# A helical minibinder against a DUF86 protein

Our target is a DUF86 domain-containing protein from Caldicellulosiruptor, and the sequence we use may be just one domain of it. The site is mostly helical, with a short stretch of loop, and it mixes aromatic and aliphatic side chains with charged ones.

Here is the target: MVKKELVSEKIDRIWFSLNRLKRFQNINLEEFKKDQDVQDIVIYNLFLIIQNLIDIGNHIIADEGFETPGYYGEIPEILSKEKVVSENLASVFKKMISFRNIIVHEYSKVDLAKVYDILIYGIDDINKILDEIIKYAKL

And here is the starting binder, 69 residues long: MRRERSSIRRVLRMFFAWMDALEESGIGAPELFDEMSDAIERLLQGRPDIEAVEELLEEFRELIERRAQ

This is the structural model for those sequences.
Amino acid sequence: MVKKELVSEKIDRIWFSLNRLKRFQNINLEEFKKDQDVQDIVIYNLFLIIQNLIDIGNHIIADEGFETPGYYGEIPEILSKEKVVSENLASVFKKMISFRNIIVHEYSKVDLAKVYDILIYGIDDINKILDEIIKYAKL
Amino acid sequence: MRRERSSIRRVLRMFFAWMDALEESGIGAPELFDEMSDAIERLLQGRPDIEAVEELLEEFRELIERRAQ
């Protein structure tokens, strides 16, 4: 049984970061590449969103008794196998986790054009993943 | 001098270095992530207790280094 309070708290954190990112969507790519403060804030909030999604996924897996993942990249596959999220959104979530790993382990190699694309065009996919989780957890 | 603005960028970059060290050490600590992100959030919202945030980051760095040895 999924504990709604823990999941709801993580969802609120994701919504807060999504709202913050919206404030930066009027920046163009060339301005984004020149402004390290905006770069760092955007990357930080993308990381928070993805990390909170990982935490939700881990909580669901543990609480339902699904197969324990060996690493973060397996979380979306397990969630799809157990029909928590669709296969298409699980694939997107897995790519987001790969991006999050670059942020944590290879921050200097983060592709700023990719960060910008996620800021402008990737938020819809994040919302779709969140909607699937919300539906599953009956929030 | 805009020391506080430079400290915010430094705190965010240290946060990622700290997350890297935490994962390398195998410490699973979701509550530590929540505490640190909450502290950074207060800094970003214009409630500067930057010395408290830097002290928290330093404590977590030391904890991670002790466990990695």
């Amino acid at each position: 049984m999924v504990k709604k309070e823990l999941v709801s708290e993580k969802i609120d954190r994701i919504w807060f970061s999504l709202n913050r990112l919206k404030r930066f969507q009027n920046i163009n790519l060339e301005e984004f590449k020149k402004d390290q403060d905006v770069q760092d804030i955007v990357i930080y909030n993308l990381f928070l969103i993805i990390q909170n999604l990982i935490d939700i996924g881990n909580h669901i897996i543990a609480d339902e008794g699904f197969e324990t993942p060996g690493y973060y990249g397996e979380i979306p596959e397990i969630l799809s196998k157990e029909k928590v999220v669709s296969e298409n959104l699980a694939s997107v979530f897995k790519k987001m986790i790969s991006f999050r790993n670059i942020i944590v382990h290879e921050y200097s190699k983060v592709d700023l054009a990719k960060v910008y694309d996620i800021l402008i065009y990737g938020i819809d996919d994040i919302n779709k993943i969140l909607d699937e989780i919300i539906k599953y957890a009956k929030l | 001098m805009r020391r506080e603005r430079s400290s915010i960028r430094r705190v965010l970059r240290m946060f990622f270095a700290w997350m890297d060290a935490l994962e390398e050490s195998g410490i699973g600590a979701p509550e530590l992530f929540d505490e640190m992100s909450d502290a950074i959030e207060r800094l970003l919202q214009g409630r500067p207790d930057i010395e408290a945030v830097e002290e928290l980051l330093e404590e977590f760095r030391e904890l991670i280094e002790r466990r990695a040895q």

Every structure and outcome here is a model's prediction, and experiments could tell a different story.

The binder meets the target with its first two helices. In each round, a script mutates the best design so far, which we call the template, and the variant is compared with it.

## The central aromatics and their polar neighbors

In round one we look at F16Q, and the predicted call is a large loss of binding. In the template, binder F16 on the first helix sits among the target's I43, Y44, F47, I103 and Y107. With glutamine, the model cannot settle on a convincing complex, so we have no new contacts to inspect. Presumably a smaller, polar amide is a poor substitute for a ring in such hydrophobic surroundings.

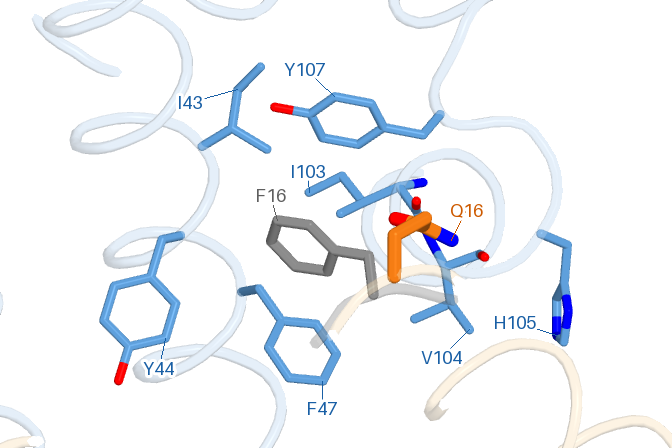
F16Q, laid onto the template's pose near target Y44, F47, I103 and Y107, with the old side chain gray, the new one orange and target residues blue. Throughout, dashed lines are the polar contacts of just the one model drawn; the text follows the consensus of the predictions, so the two can differ.

With D20A, one turn along the helix, predicted affinity stays about where it is. The binder's aspartate rests against target V104 and hydrogen-bonds to H105, while alanine only grazes them. That hydrogen bond appears dispensable, perhaps because an exposed polar group does about as well with water.

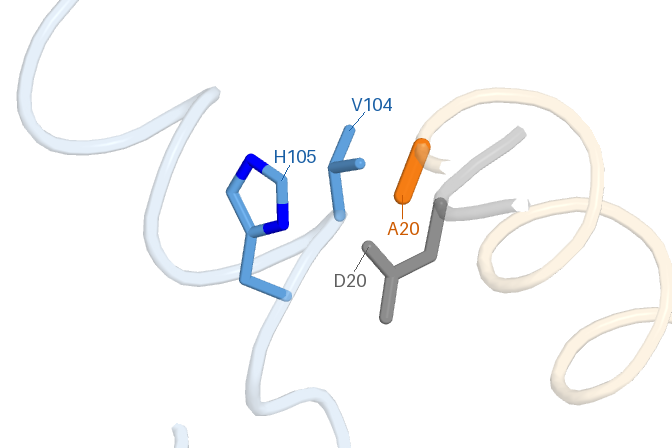
D20A beside target V104 and H105.

The E41D variant, on the second helix, is expected to bind about as well as the template. Binder E41 forms a salt bridge with target R20. The shorter aspartate keeps it, and also touches and hydrogen-bonds to target Y44. Either acid can reach the arginine, and the added contacts bring no clear benefit, so the template keeps its glutamate.

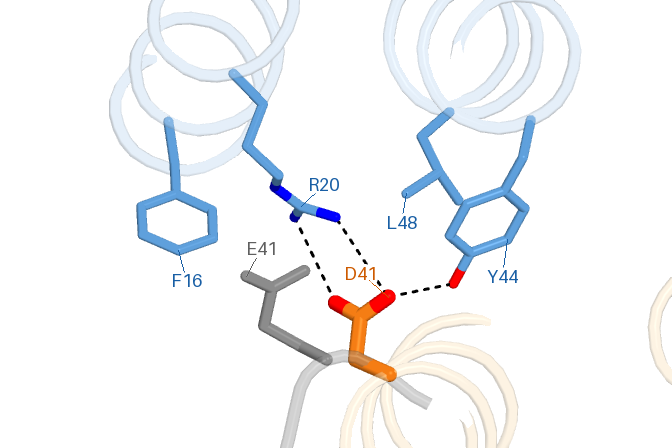
E41D with target F16, R20, Y44 and L48.

The F15R variant is predicted to bind far less strongly. Binder F15, on the first helix, lies against the target's Y44 and F47, and with arginine there is no reliable docked structure. A likely reason is that we have removed ring-to-ring packing and asked a charged group to give up water against a largely nonpolar surface.

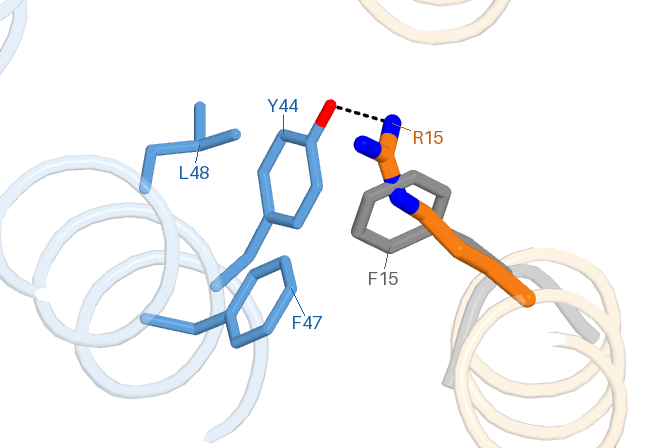
F15R near target Y44, F47 and L48.

Were the binder to take on L44E, the expected result would be a large loss of binding. Mind the numbers here: the binder's L44, on the second helix, leans on the target's Y44. With glutamate, the model again finds no arrangement it trusts. Leucine can shield the tyrosine ring from water, whereas a carboxylate probably pays heavily to sit in the same place.

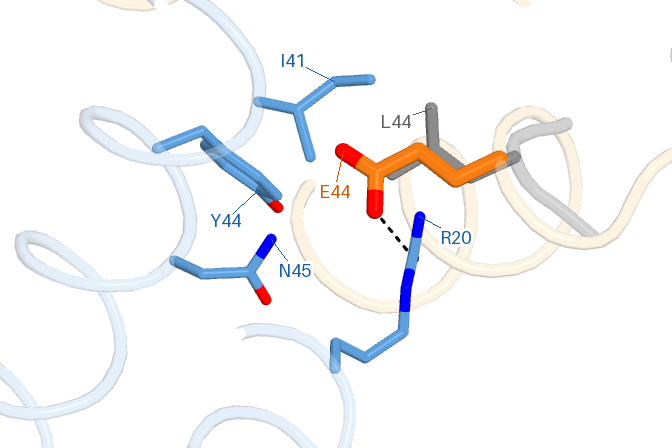
L44E with target R20, I41, Y44 and N45.

Think of F16K together with E41A as a major downgrade to predicted binding. The pair puts a charge where binder F16 meets the hydrophobic cluster, and removes the acid that pairs with target R20. No dependable complex emerges. Round one makes the lysine a natural suspect, but we cannot divide the blame between the two mutations.

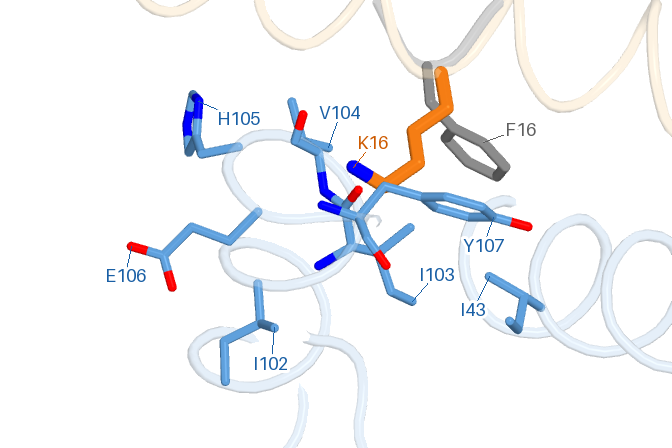
F16K, laid onto the template's pose near target I43, I103, V104 and Y107.

Next we look at M19Q with E41L, and the prediction is reduced binding. Binder M19, on the first helix, touches target F47; glutamine keeps that contact and reaches V104 too. Leucine at binder position 41 gives up the salt bridge and lies against target R20, Y44 and L48. So the variant touches more and fares worse. The cost could come from an amide on a greasy surface, from the lost charge pair, or from both.

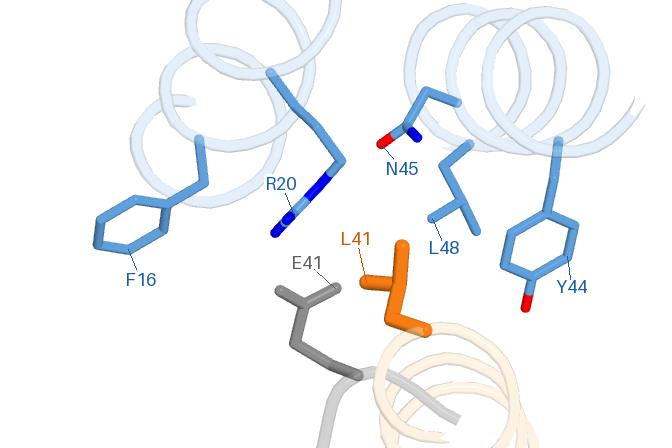
E41L among target F16, R20, Y44 and L48.

## The edges of the site

With R9D, affinity for the target is predicted to stay put. Binder R9, early in the first helix, hydrogen-bonds to target Q36 and forms a salt bridge with D37. Aspartate loses both and lands near another acid, target D40, while binder F33 picks up a contact with target N52. You might expect a penalty, and the contacts don't really explain its absence. Perhaps water softens the charges at this edge.

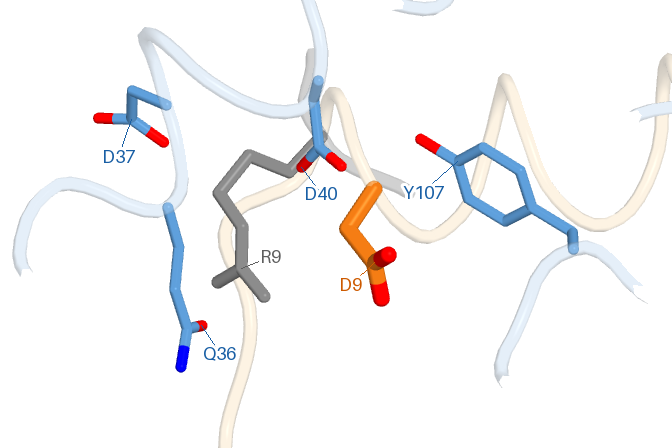
R9D near target Q36, D37, D40 and Y107.

The Q45Y variant is expected to bind less tightly than the template. Binder Q45, on the second helix, only brushes the target's F16 and R20. Tyrosine settles against R20 and hydrogen-bonds to target N45. Those look like gains, so the contacts leave this loss unexplained.

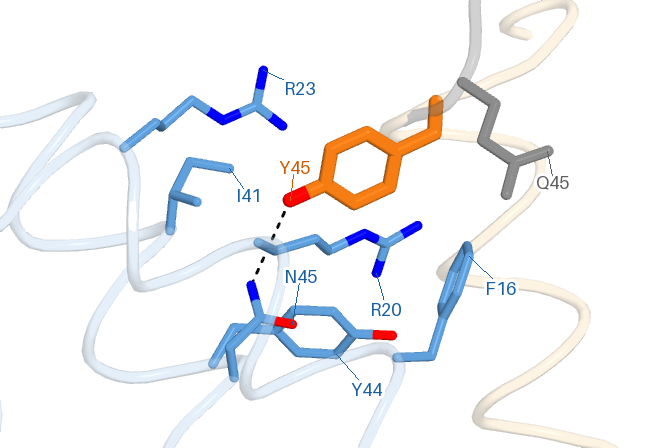
Q45Y with target F16, R20, I41 and N45.

The variant carrying F33S and L44Y is predicted to bind less strongly. Binder F33, on the second helix, covers target L48 and Q51, and the little serine holds on to neither. At binder position 44, tyrosine meets target I41 in place of Y44. Either the missing ring or the bulkier, redirected side chain could be responsible, and this round cannot separate them.

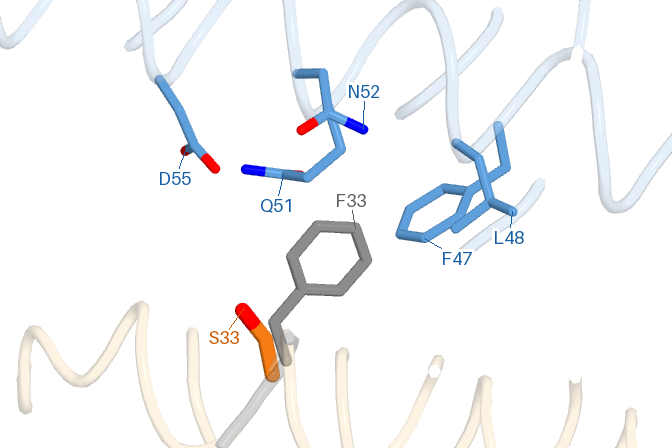
F33S near target F47, L48, Q51 and N52.

Were the binder to take on D20S and I40P, the model would expect a loss of binding. Serine at binder position 20 keeps a hydrogen bond to target H105, and binder R9 gains one to target Q39. But where binder I40 presses on target Y44, proline makes no lasting contact. Proline also lacks the backbone NH that a helix needs. Since position 20 tolerates alanine, I40P is the likelier cause, though it is not tested alone.

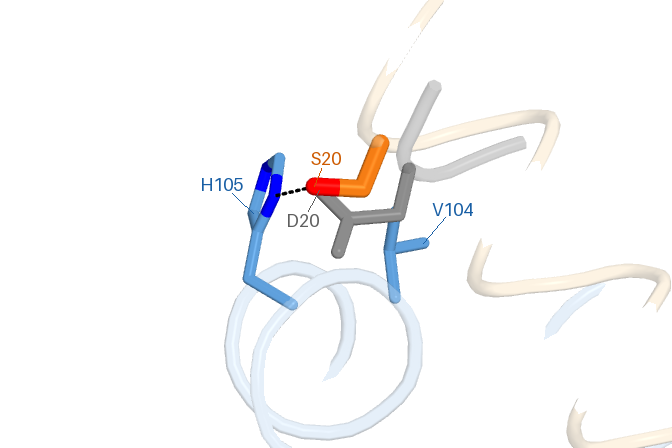
D20S beside target V104 and H105.

Think of R9P as a predicted downgrade. The binder arginine's links to target Q36 and D37 disappear, and proline scarcely reaches D37 and D40. Remember that aspartate loses those same links at no apparent cost. That points toward the backbone, with proline probably disturbing the first helix.

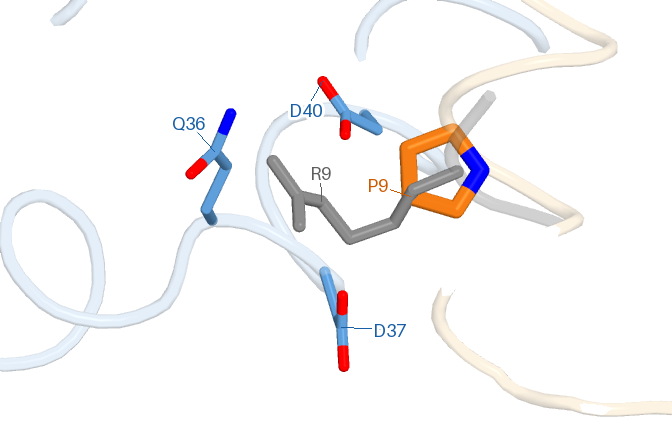
R9P near target Q36, D37 and D40.

## Around target Y44 and L48

Now we look at F15H, and the call is weaker predicted binding. Binder F15 touches both target Y44 and F47. Histidine stays on Y44, even hydrogen-bonding to it, but lets go of F47. The loss is milder than with arginine, which suggests that a compact ring preserves part of the fit, while the more hydrophobic phenylalanine suits this surface best.

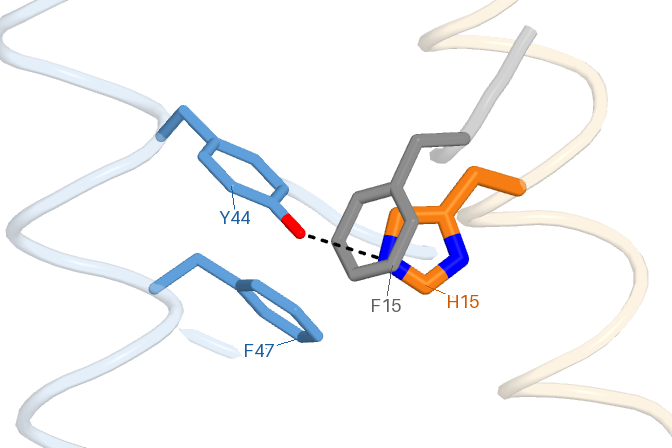
F15H against target Y44 and F47.

With D20A and S37R together, affinity for the target is predicted to increase. Alanine at binder position 20 rests on target H105 without the aspartate's hydrogen bond. Binder S37, on the second helix, hardly reaches target R13, Y44 and L48, whereas arginine lies against L48, though close to the like charge of target R13. The interface shifts as well: binder R9 gains a hydrogen bond to target Q39, binder F15 leaves target Y44, and binder F33 leaves target L48 and Q51.

Because D20A alone is neutral, the gain probably comes from S37R, at least in this alanine background. Arginine's long hydrocarbon stem may cover L48 well enough to outweigh the repulsion, though such mixed contact changes cannot settle that. This variant becomes the template, and both mutations carry forward.

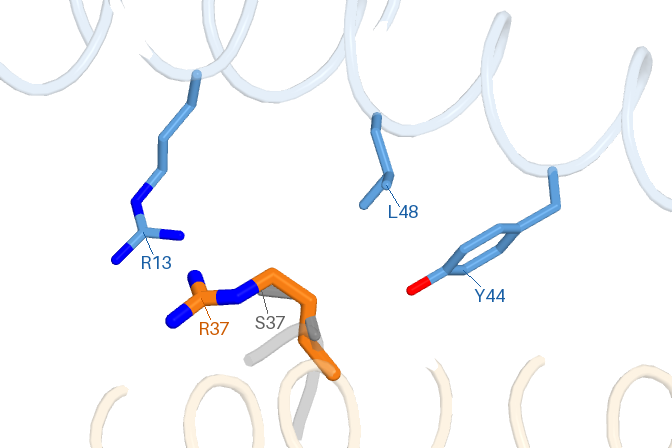
S37R with target R13, Y44 and L48.

The L44I variant is expected to bind more tightly than this new template. Where the binder's leucine touches target Y44, isoleucine reaches both Y44 and I41. Elsewhere, binder R13 gains contact with target Y107, and binder E41 with target F16. Isoleucine is as large and as nonpolar as leucine but branches closer to the backbone, so the improvement is plausibly a matter of shape. L44I joins the template.

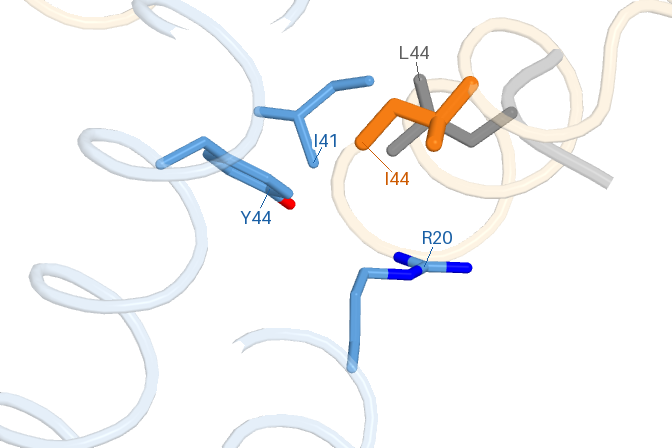
L44I with target R20, I41 and Y44.

The variant with I8L and R61I is predicted to bind about as strongly as the template. Binder I8, on the first helix, just skims target D40, and leucine makes fuller contact, though a hydrocarbon has little to offer a carboxylate. Binder position 61, on the third helix, has no persistent contact with the target as either arginine or isoleucine. Neither mutation is kept.

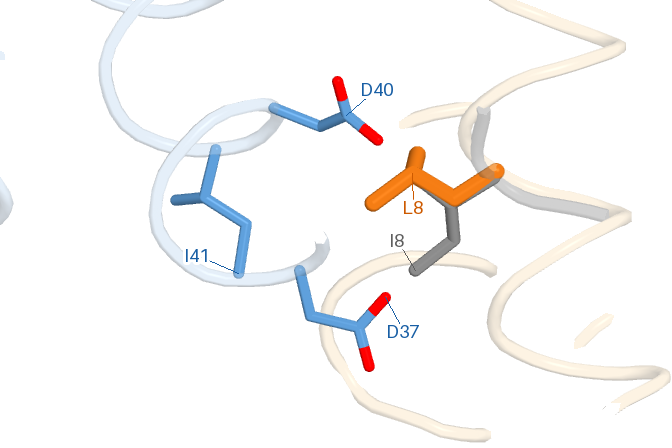
I8L near target D37, D40 and I41.

## What this target wants

The best design overall carries D20A, S37R and L44I. It is predicted to bind far better than the starting binder, and the model is confident of its interface.

Here is its sequence: MRRERSSIRRVLRMFFAWMAALEESGIGAPELFDEMRDAIERLIQGRPDIEAVEELLEEFRELIERRAQ

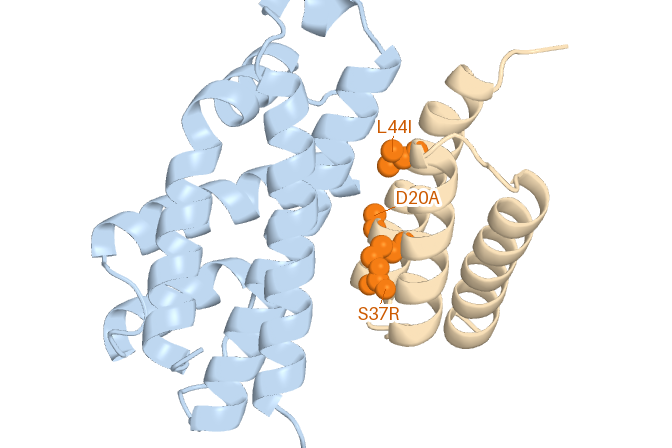
The whole final complex, with the target pale blue, the binder pale orange and the side chains that differ from the start shown as orange spheres.

The predictions favor a hydrophobic center built around the target's Y44 and F47. On the binder's first helix, that means phenylalanine at 15, against target F47, and at 16, against target F47, I103, V104 and Y107. On the second, it means an aliphatic side chain at 44, with isoleucine preferred to leucine for reaching target I41 and Y44. Binder L12, M19, F33 and I40 complete this surface, although none is tested on its own.

Around that center, the predictions favor arginine at binder position 37, beside target L48, in the company of alanine at 20. An acid of either length suits position 41, opposite target R20. Binder E23 also pairs with target R100, but its worth is untested. Position 20 can do without its hydrogen bond, and position 9 without its positive charge.

What the predictions discourage is polar or charged replacements at binder positions 15, 16 and 44, proline within the contacting helices, and tyrosine at 45. Extra contacts alone are a poor guide on this target, and the most consistent signal is to keep its central aromatics covered with well-fitting nonpolar side chains.